Engineer: The target is a DUF1488 domain-containing protein from Shewanella, and the chain in question may be one domain of it. Its sequence is MNQNLIFGDDVTALESAVRFSAQQQGQVIQCLISFSSLTKLSSLLVTVNNAVTVFEQIRFDIEELAEKAIKDELFEDDGSILL
The binder is a nanobody, numbered sequentially along the chain shown, and it starts as QVQLQESGGGLVQAGGSLRLSCAASGSISKFIKFDWDRQAPGKQRELVATILIGSRTNYADSVKGRFTISRDNAKNTVYLQMNSLKPEDTAVYYCNAIELKKGGRLDEYWGQGTQVTVSS

Folding the sequences together gives this model.
Amino acid sequence: MNQNLIFGDDVTALESAVRFSAQQQGQVIQCLISFSSLTKLSSLLVTVNNAVTVFEQIRFDIEELAEKAIKDELFEDDGSILL
Amino acid sequence: QVQLQESGGGLVQAGGSLRLSCAASGSISKFIKFDWDRQAPGKQRELVATILIGSRTNYADSVKGRFTISRDNAKNTVYLQMNSLKPEDTAVYYCNAIELKKGGRLDEYWGQGTQVTVSS
Repeated sequence: MNQNLIFGDDVTALESAVRFSAQQQGQVIQCLISFSSLTKLSSLLVTVNNAVTVFEQIRFDIEELAEKAIKDELFEDDGSILL
Repeated sequence: QVQLQESGGGLVQAGGSLRLSCAASGSISKFIKFDWDRQAPGKQRELVATILIGSRTNYADSVKGRFTISRDNAKNTVYLQMNSLKPEDTAVYYCNAIELKKGGRLDEYWGQGTQVTVSS
């Protein structure tokens, strides 16, 4: 599947995940990456206090991960991507 | 289930080089992260090198400039090139991989390890 994805700057720490968005052909795809996944990817302990900082440190890899999940059609029932 | 097998360890004199391989029994393109860890006798396991899905690499300070992690998806293999080896690099080296599953689940895979011994 060809994917032209644009990732926004709407990075928000929630209680146990970071929310961000991708746009594909004008449609917004809501993405969440759990603190657990961030911890495993970054090798840093992630909490609400550092989650956005850690996200930004490895943002390119998170966007590649989201692109792969979208390409592999790993959408949740509500159309979101959970990482 | 994909299995990981390390190879390339052995005995080498200080200042020498080795290349470790982590061969997978299936495609490695599904993995989002690869690590090389090491554990010396009587010490805790230590992260040595990481390569992420977007090719970002990170290294322990003790190996920066001497070790290089890389991957070859066509050969389903991850490598650790170790140059300028020191006696303190003596350890069992393990590869580790992480796969993303639906629902945000992360599945972790480990090899059994390969011994590296650096003589002075």
How does this starting design sit?

Analyst: In the modelled complex, all three binding loops, CDR1 to CDR3, touch the target. Binder Ile32 and Lys33 in CDR1 lie near target Leu41, with Ile32 also touching target Leu65 and Lys33 hydrogen-bonding to the backbone of target Lys40. In CDR2, Leu52 and Ile53 meet target Asp61, and the backbone of Gly54 hydrogen-bonds to it; Arg56 reaches the backbone of target Gln57. In CDR3, Leu100 covers target Leu65 and Leu83, Leu106 lies on target Ser37 and Lys40, Glu108 forms a salt bridge with target Lys40, and the backbone of Gly103 hydrogen-bonds to target Glu76. The structures and the outcomes we discuss are all computed; no assay stands behind them.

Engineer: Take the first mutant, then, with this design as the template. The swap is p.Gly103Pro, in CDR3. What happens?

Analyst: Predicted binding is reduced, so the template stays as it is. Gly103 uses its backbone to hydrogen-bond to target Glu76. With Pro103 the model cannot place the binder reliably, so there are no new contacts to compare. Proline is far more rigid than glycine, which may not suit this part of the loop.

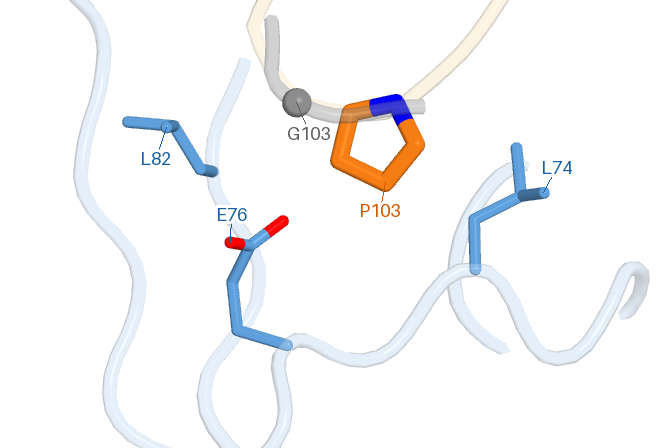
Close-up of p.Gly103Pro, with the old side chain in gray, the new one in orange and target residues Leu74, Glu76 and Leu82 in blue. In every panel, a dashed line is a polar contact in that particular model; the discussion ignores those that don't recur across predictions.

Engineer: Next is p.Arg56Thr in CDR2, which trades a long, charged side chain for a short, polar one. How does it fare?

Analyst: This swap improves predicted binding, and Thr56 enters the template. Arg56 hydrogen-bonds to the backbone of target Gln57 and touches target Ile58. Thr56 gives up both and turns to target Asp61, hydrogen-bonding to it through its backbone and its side chain. A small hydroxyl side chain seems to be a good partner for that acidic residue.

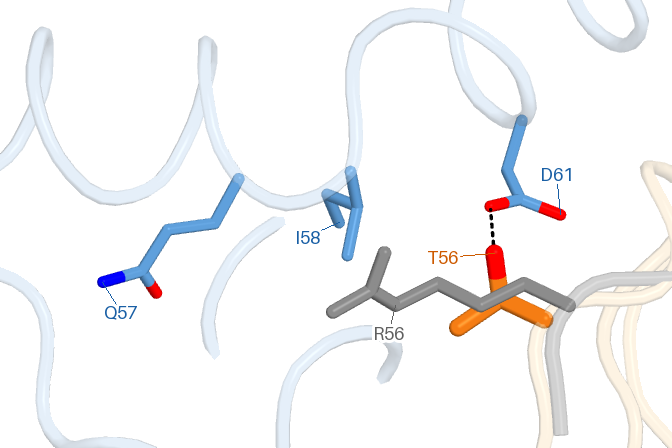
Close-up of p.Arg56Thr, with target residues Gln57, Ile58 and Asp61.

Engineer: Now a mutant with two swaps: p.Lys30Arg in CDR1, which keeps the positive charge, and p.Leu100Tyr in CDR3, which brings in an aromatic ring with a hydroxyl. What do they do together?

Analyst: Together they improve predicted binding, and both are carried forward. Leu100 covers only target Leu65 and Leu83. Tyr100 keeps those and adds target Ala69, Leu74 and Leu82, along with a hydrogen bond to the backbone of Leu82. Position 30 makes only slight contact with target Lys68 before and after. The contacts point to Tyr100, whose larger ring probably covers more of the greasy surface, but the pair is not separated here, so neither swap can claim the gain.

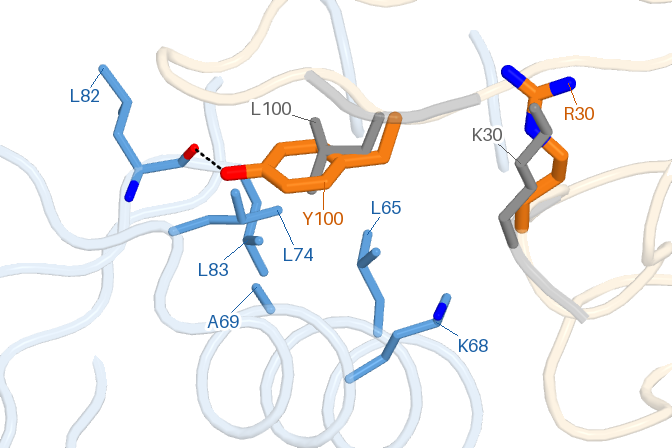
Close-up of p.Leu100Tyr and p.Lys30Arg, with target residues Leu65, Lys68, Ala69, Leu74, Leu82 and Leu83.

Engineer: Staying in CDR3, what about p.Ile98Leu, one greasy side chain for another of the same size?

Analyst: Predicted binding is unchanged, and the template keeps Ile98. Either residue rests against target Lys40. The mutant also loses the salt bridge between binder Glu108 and target Lys40, without visible cost. That suggests the salt bridge contributes little in this model.

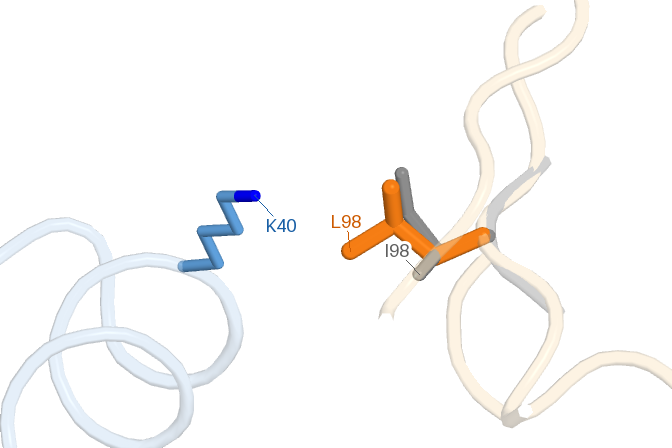
Close-up of p.Ile98Leu, with target residue Lys40.

Engineer: Further along CDR3, the swap is p.Leu106Tyr. Does a polar aromatic residue work there?

Analyst: It does: predicted binding is improved, and Tyr106 joins the template. Leu106 touches target Ser37 and Lys40. Tyr106 keeps both, adds target Leu83 and forms a hydrogen bond to Ser37. The backbone of Gly103 also gains a hydrogen bond with the backbone of target Leu82. There are losses too: binder Lys33 no longer contacts target Leu41 or hydrogen-bonds to Ser43, and the Glu108 salt bridge goes. A side chain both aromatic and polar plausibly suits this mix of serine, lysine and leucine.

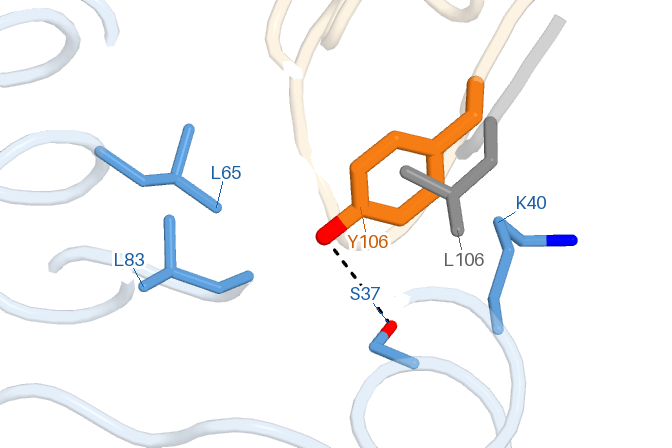
Close-up of p.Leu106Tyr, with target residues Ser37, Lys40, Leu65 and Leu83.

Engineer: Another double mutant: p.Leu52Val in CDR2, which shortens a greasy side chain, and p.Tyr100Trp in CDR3, which enlarges an aromatic one. What is the result?

Analyst: Predicted binding is strongly reduced, and neither swap is kept. Leu52 touches target Leu41, Ile58 and Asp61, while Val52 reaches only Asp61. Trp100 still covers target Leu65, Ala69, Leu74 and Leu83, but it loses Leu82 and the hydrogen bond to that residue's backbone. The backbones of binder Ser55 and Thr56 also lose their hydrogen bonds to target Asp61. A new salt bridge from binder Arg30 to target Asp72 does not make up for this. Both positions lose contacts, so the blame cannot be divided.

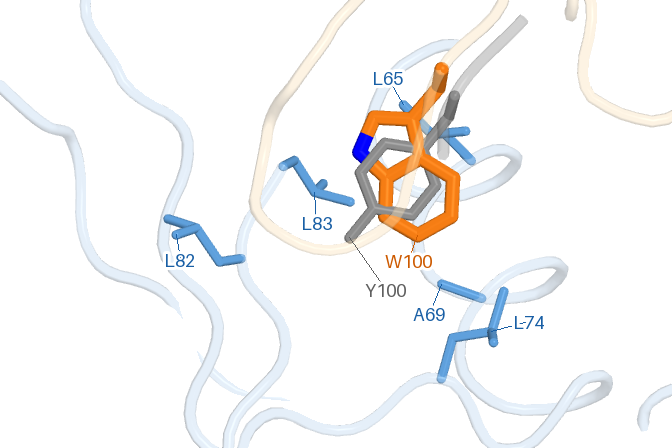
Close-up of p.Tyr100Trp, with target residues Leu65, Ala69, Leu74, Leu82 and Leu83.

Engineer: Position 52 comes up again, alone this time, as p.Leu52Tyr. Does a larger, polar aromatic residue help?

Analyst: It leaves predicted binding unchanged, so Leu52 stays in the template. Tyr52 keeps the contacts with target Leu41, Ile58 and Asp61 and adds a hydrogen bond to the backbone of Leu41. Binder Arg30 pairs with target Asp72 as well. Against that, the backbone of Thr56 loses its hydrogen bond to target Asp61, and Tyr106 loses its own to Ser37. The gains and losses may simply offset each other.

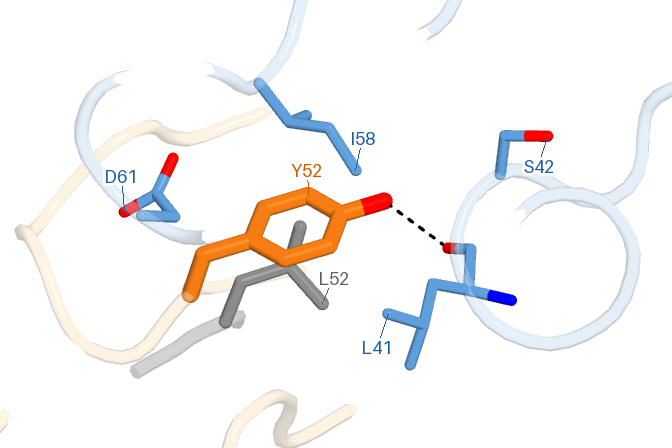
Close-up of p.Leu52Tyr, with target residues Leu41, Ser42, Ile58 and Asp61.

Engineer: Back to position 103, with p.Gly103Ile. Glycine has no side chain, and isoleucine brings a bulky, greasy one. What follows?

Analyst: Predicted binding is reduced, and the template holds on to Gly103. In the template, the backbone of Gly103 hydrogen-bonds to target Glu76 and to the backbone of target Leu82. Ile103 has neither bond and merely touches Glu76. Nearby, Tyr100 loses contact with target Ala69 and Leu82, and Lys102 loses its hydrogen bond to the backbone of Phe75. The added bulk probably keeps the loop from sitting as closely as it did.

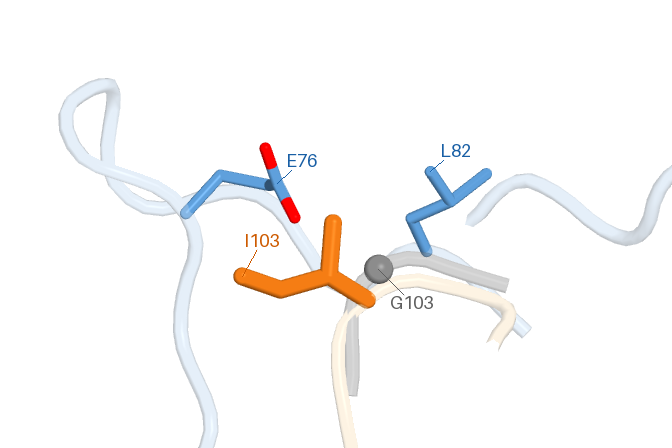
Close-up of p.Gly103Ile, with target residues Glu76 and Leu82.

Engineer: The next mutant pairs p.Leu52Tyr with p.Ile53Arg, both in CDR2. What does a positive charge at 53 bring?

Analyst: Predicted binding is unchanged, and the template stays the same. Tyr52 makes the same contacts as it does alone. Ile53 touches target Asp61, Glu64 and Leu65; Arg53 forms a salt bridge with Glu64 and lies near Lys68 instead. The backbones of Ser55 and Thr56 lose their hydrogen bonds to Asp61. Since p.Leu52Tyr alone also leaves the prediction level, Arg53 adds no visible benefit, perhaps because its new charge pairing only replaces what is lost.

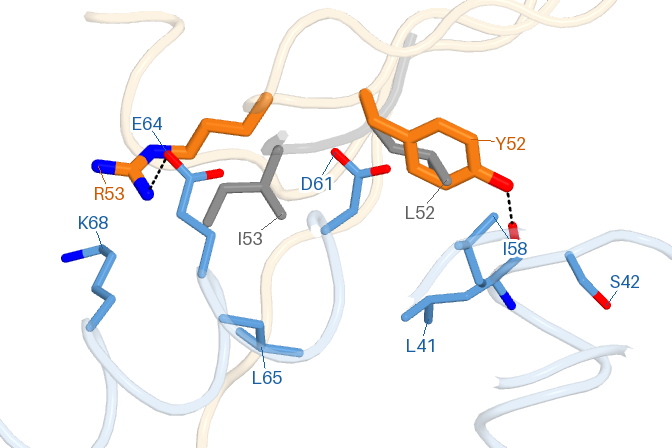
Close-up of p.Leu52Tyr and p.Ile53Arg, with target residues Leu41, Ser42, Ile58, Asp61, Glu64, Leu65 and Lys68.

Engineer: Position 103 once more, now p.Gly103Val, a slightly smaller branched side chain than isoleucine. How does that one do?

Analyst: Predicted binding is reduced here as well, and Gly103 remains. Val103 touches target Glu76 but makes neither of glycine's backbone hydrogen bonds, to Glu76 and Leu82. Tyr100 again loses target Ala69, and Lys102 its bond to the backbone of Phe75. Binder Arg30 gains a salt bridge with target Asp72, yet the mutant still falls behind. Even modest bulk seems unwelcome at this position.

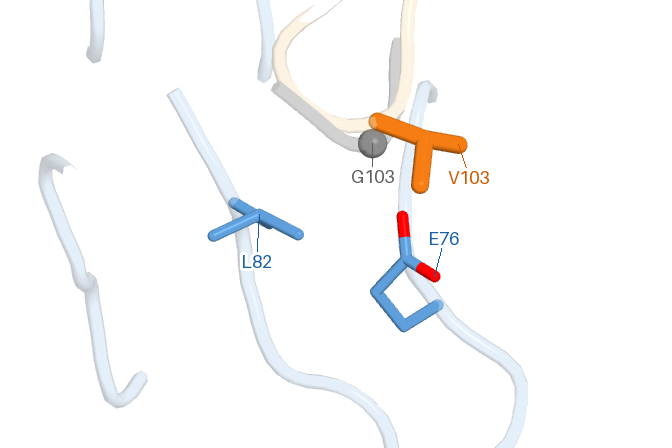
Close-up of p.Gly103Val, with target residues Glu76 and Leu82.

Engineer: Two swaps in CDR3 next: p.Tyr100Val, which removes the ring, and p.Gly104Trp, which puts a large one where there is no side chain. What do they do?

Analyst: This pair strongly reduces predicted binding, and the template is kept. Tyr100 covers five target residues and hydrogen-bonds to the backbone of Leu82; Val100 touches only Leu65. Trp104 makes many contacts of its own, with target Ala17, Leu32, Ser34, Leu82 and Leu83, but the backbone hydrogen bond between position 104 and Leu82 is gone. Losing the tyrosine's broad coverage is a likely part of the drop, though the pair does not show how much each swap matters.

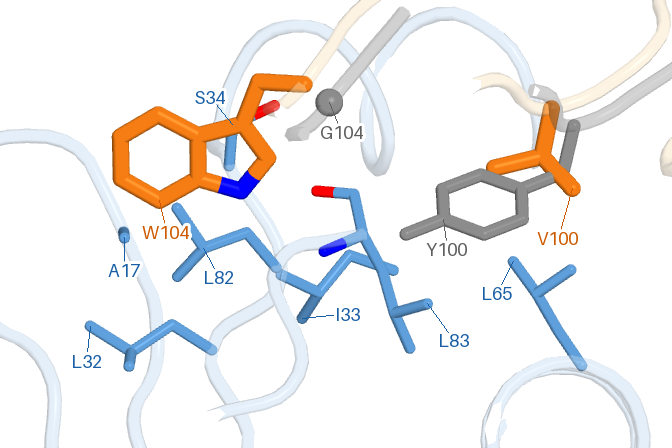
Close-up of p.Gly104Trp and p.Tyr100Val, with target residues Ala17, Leu32, Ile33, Ser34, Leu65, Leu82 and Leu83.

Engineer: Now p.Ile32Phe in CDR1 together with p.Tyr106Ile in CDR3. One swap adds a ring and the other takes one away. Where does that leave the design?

Analyst: Much worse off: predicted binding is strongly reduced, and neither swap is adopted. Phe32 touches target Leu41 and Leu65, just as Ile32 does. Ile106 keeps only target Lys40, losing Ser37, with its hydrogen bond, and Leu83. The backbone bond between Gly103 and Leu82 disappears too. The visible losses gather around position 106, where isoleucine has no polar group to offer Ser37, but a harmful effect of Phe32 cannot be excluded.

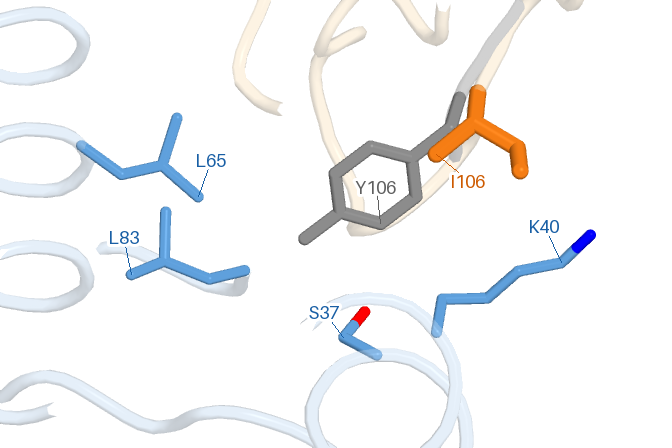
Close-up of p.Tyr106Ile, with target residues Ser37, Lys40, Leu65 and Leu83.

Engineer: What about p.Lys102Met in CDR3, which drops a positive charge but keeps a long side chain?

Analyst: Predicted binding is unchanged, and Lys102 stays. Lys102 touches target Leu74 and Glu76 and hydrogen-bonds to the backbone of Phe75. Met102 rests against Leu74 and Phe75 without that bond. Binder Lys33 recovers a hydrogen bond to target Ser43. A greasy side chain can apparently serve beside Leu74 and Phe75 about as well as a charged one.

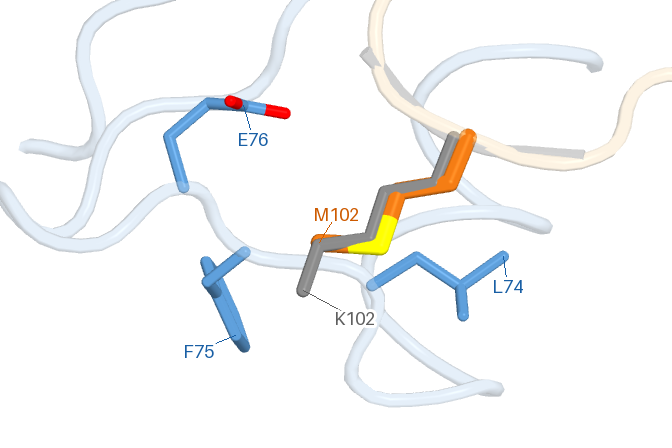
Close-up of p.Lys102Met, with target residues Leu74, Phe75 and Glu76.

Engineer: In CDR1, p.Ile32Leu is a subtle change of shape. Does the template notice?

Analyst: Hardly; predicted binding is unchanged, and Ile32 is retained. Leu32 keeps target Leu41 but loses Leu65. Arg30 gains a salt bridge with target Asp72, while the backbone of Thr56 loses its hydrogen bond to Asp61. The two side chains are equally greasy, which fits the level result.

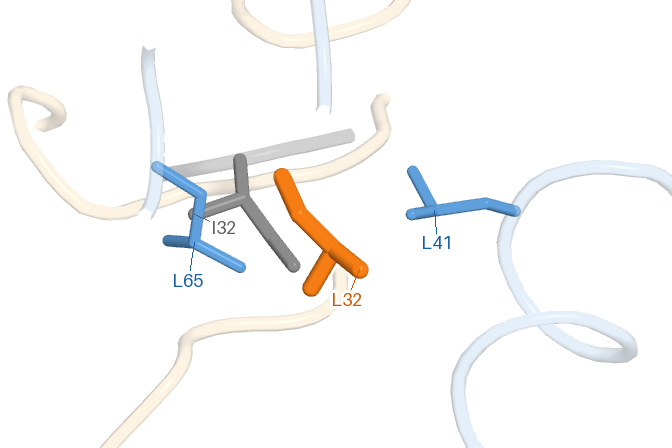
Close-up of p.Ile32Leu, with target residues Leu41 and Leu65.

Engineer: The same loop gets two swaps at once: p.Ile32Ala, which trims a greasy side chain, and p.Lys33Arg, which keeps the positive charge. What comes of that?

Analyst: Predicted binding is improved, and both swaps pass into the template. Despite its size, Ala32 still touches target Leu41 and Leu65. Lys33 hydrogen-bonds only to the backbone of target Lys40, whereas Arg33 bonds to the backbones of Lys40 and Leu41 and to Ser43. Arg30 also gains its salt bridge with Asp72, though Tyr106 loses its hydrogen bond to Ser37. Arginine's extra hydrogen-bonding capacity is a plausible source of the gain, but the swaps arrive together and the credit stays shared.

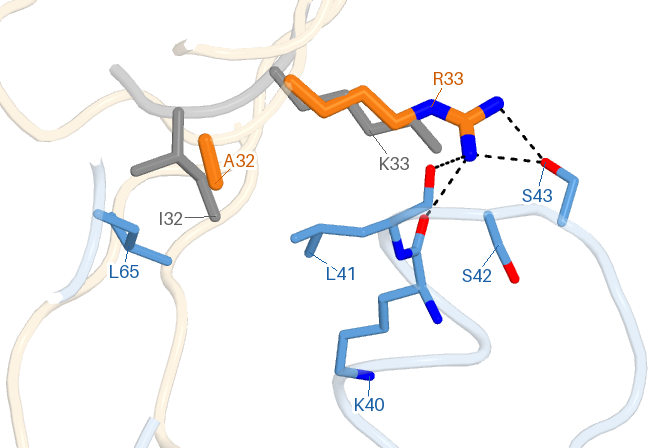
Close-up of p.Lys33Arg and p.Ile32Ala, with target residues Lys40, Leu41, Ser42, Ser43 and Leu65.

Engineer: With that as the template, CDR2 takes p.Gly54Asp and p.Ser55Asn. One adds a negative charge, the other a larger polar side chain. What is the effect?

Analyst: Predicted binding is unchanged, and neither swap is taken up. The backbones of positions 54 and 55 hydrogen-bond to target Asp61 before and after. Asp54 adds contacts with target Phe60, Asp61 and Glu64, but its negative charge sits close to that of Glu64. The like charges may cancel whatever the extra contact offers.

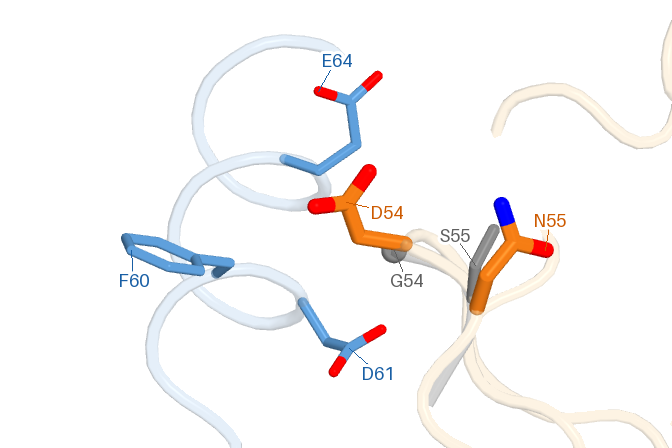
Close-up of p.Gly54Asp and p.Ser55Asn, with target residues Phe60, Asp61 and Glu64.

Engineer: In CDR3, p.Ile98Asp comes with p.Lys102His. Does an acid facing target Lys40 pay off?

Analyst: Predicted binding is unchanged, so the template stands. Asp98 does form a salt bridge with target Lys40, which Ile98 only touches. His102 hydrogen-bonds to the backbones of Leu74 and Phe75 and to Glu76. The backbone bond between Gly103 and Leu82 is lost, however, and that may offset the new polar contacts.

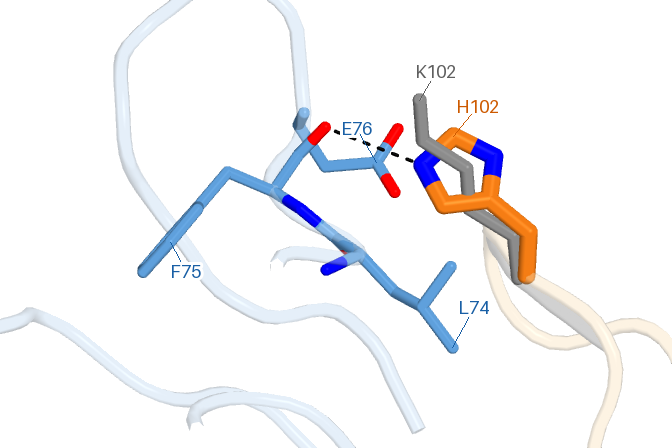
Close-up of p.Lys102His, with target residues Leu74, Phe75 and Glu76.

Engineer: What of its neighbor, p.Lys101Ile, where a charged side chain gives way to a greasy one?

Analyst: Predicted binding is unchanged, and Lys101 stays. Both residues make only marginal contact with target Leu74. The one other difference is that Lys102 loses touch with Glu76. A side chain so far from the target has little to influence.

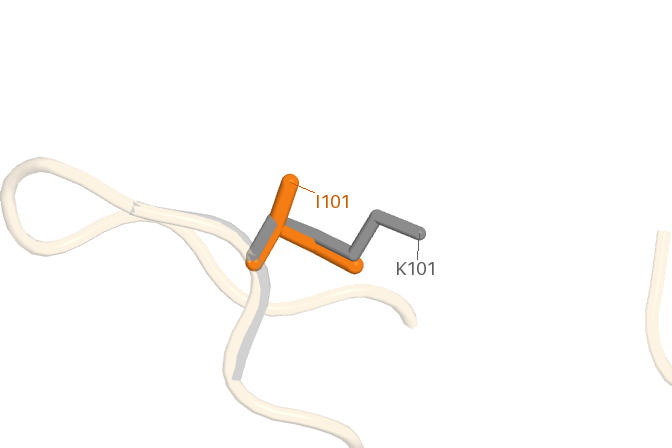
Close-up of p.Lys101Ile, where no target residue is close enough to be drawn.

Engineer: And p.Gly104Tyr, which places an aromatic side chain at a glycine in CDR3?

Analyst: Predicted binding is unchanged, and Gly104 is kept. Tyr104 preserves the backbone hydrogen bond with target Leu82 and adds contacts with target Leu32, Ser34, Leu82 and Leu83. Tyr106 shifts its contact from Lys40 to Leu65. The contacts do not explain why so much added surface brings no gain.

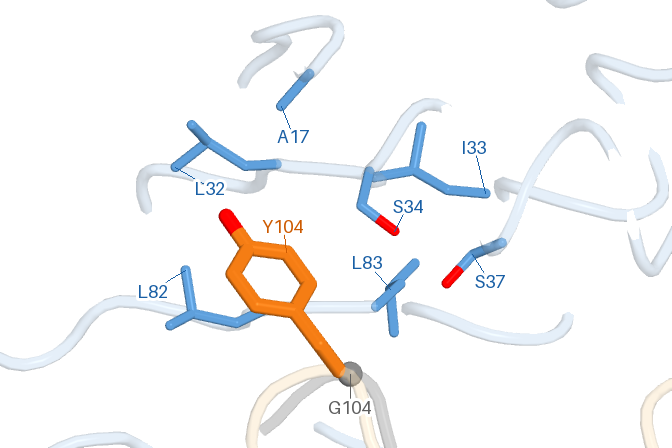
Close-up of p.Gly104Tyr, with target residues Ala17, Leu32, Ile33, Ser34, Ser37, Leu82 and Leu83.

Engineer: Which design stands as the best overall, and how does it compare with the start?

Analyst: It is the template carrying Arg30, Ala32, Arg33, Thr56, Tyr100 and Tyr106. Its predicted binding is greatly improved over the starting design, and the model places it with confidence.
The final sequence is QVQLQESGGGLVQAGGSLRLSCAASGSISRFARFDWDRQAPGKQRELVATILIGSTTNYADSVKGRFTISRDNAKNTVYLQMNSLKPEDTAVYYCNAIEYKKGGRYDEYWGQGTQVTVSS

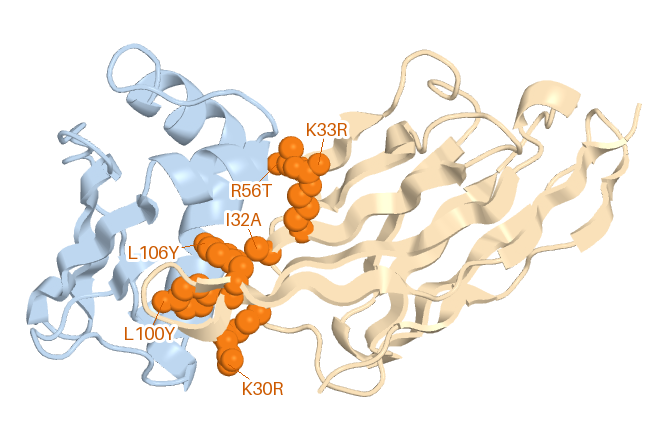
The whole final complex, with the target in pale blue, the binder in pale orange and the side chains that differ from the start as orange spheres.

Engineer: So what does this target want from a binder?

Analyst: The predictions favor a CDR3 that covers the greasy patch of target Leu65, Leu74, Leu82 and Leu83 with side chains that are aromatic and also polar. Tyrosine at 106 is the clearest case, since it improves the prediction alone. Tyrosine at 100 makes the broadest contact, but it arrives with Arg30, and the valine and tryptophan mutants there, both strongly reduced, each carry a second swap.

Between those tyrosines, position 103 should stay glycine: proline, isoleucine and valine each reduce predicted binding on their own. Position 104 is less strict, as tyrosine is tolerated there, while tryptophan is seen only in a poor double mutant.

In CDR2, a small polar residue at 56 suits target Asp61, and threonine earns that gain alone. Positions 52 to 55 accept several changes without benefit, although shortening Leu52 to valine is part of a strongly reduced pair. In CDR1, the predictions favor arginine at 33, facing target Lys40, Leu41 and Ser43, beside a small alanine at 32, with the credit shared between them. Arg30 can pair with target Asp72, but that salt bridge also appears in mutants that do worse, so it is no guarantee.

Positions 98, 101 and 102 tolerate varied chemistry and look like poor places to seek large gains. The broader caution is that new contacts alone do not predict improvement: what they displace matters too, especially the backbone hydrogen bonds around Gly103.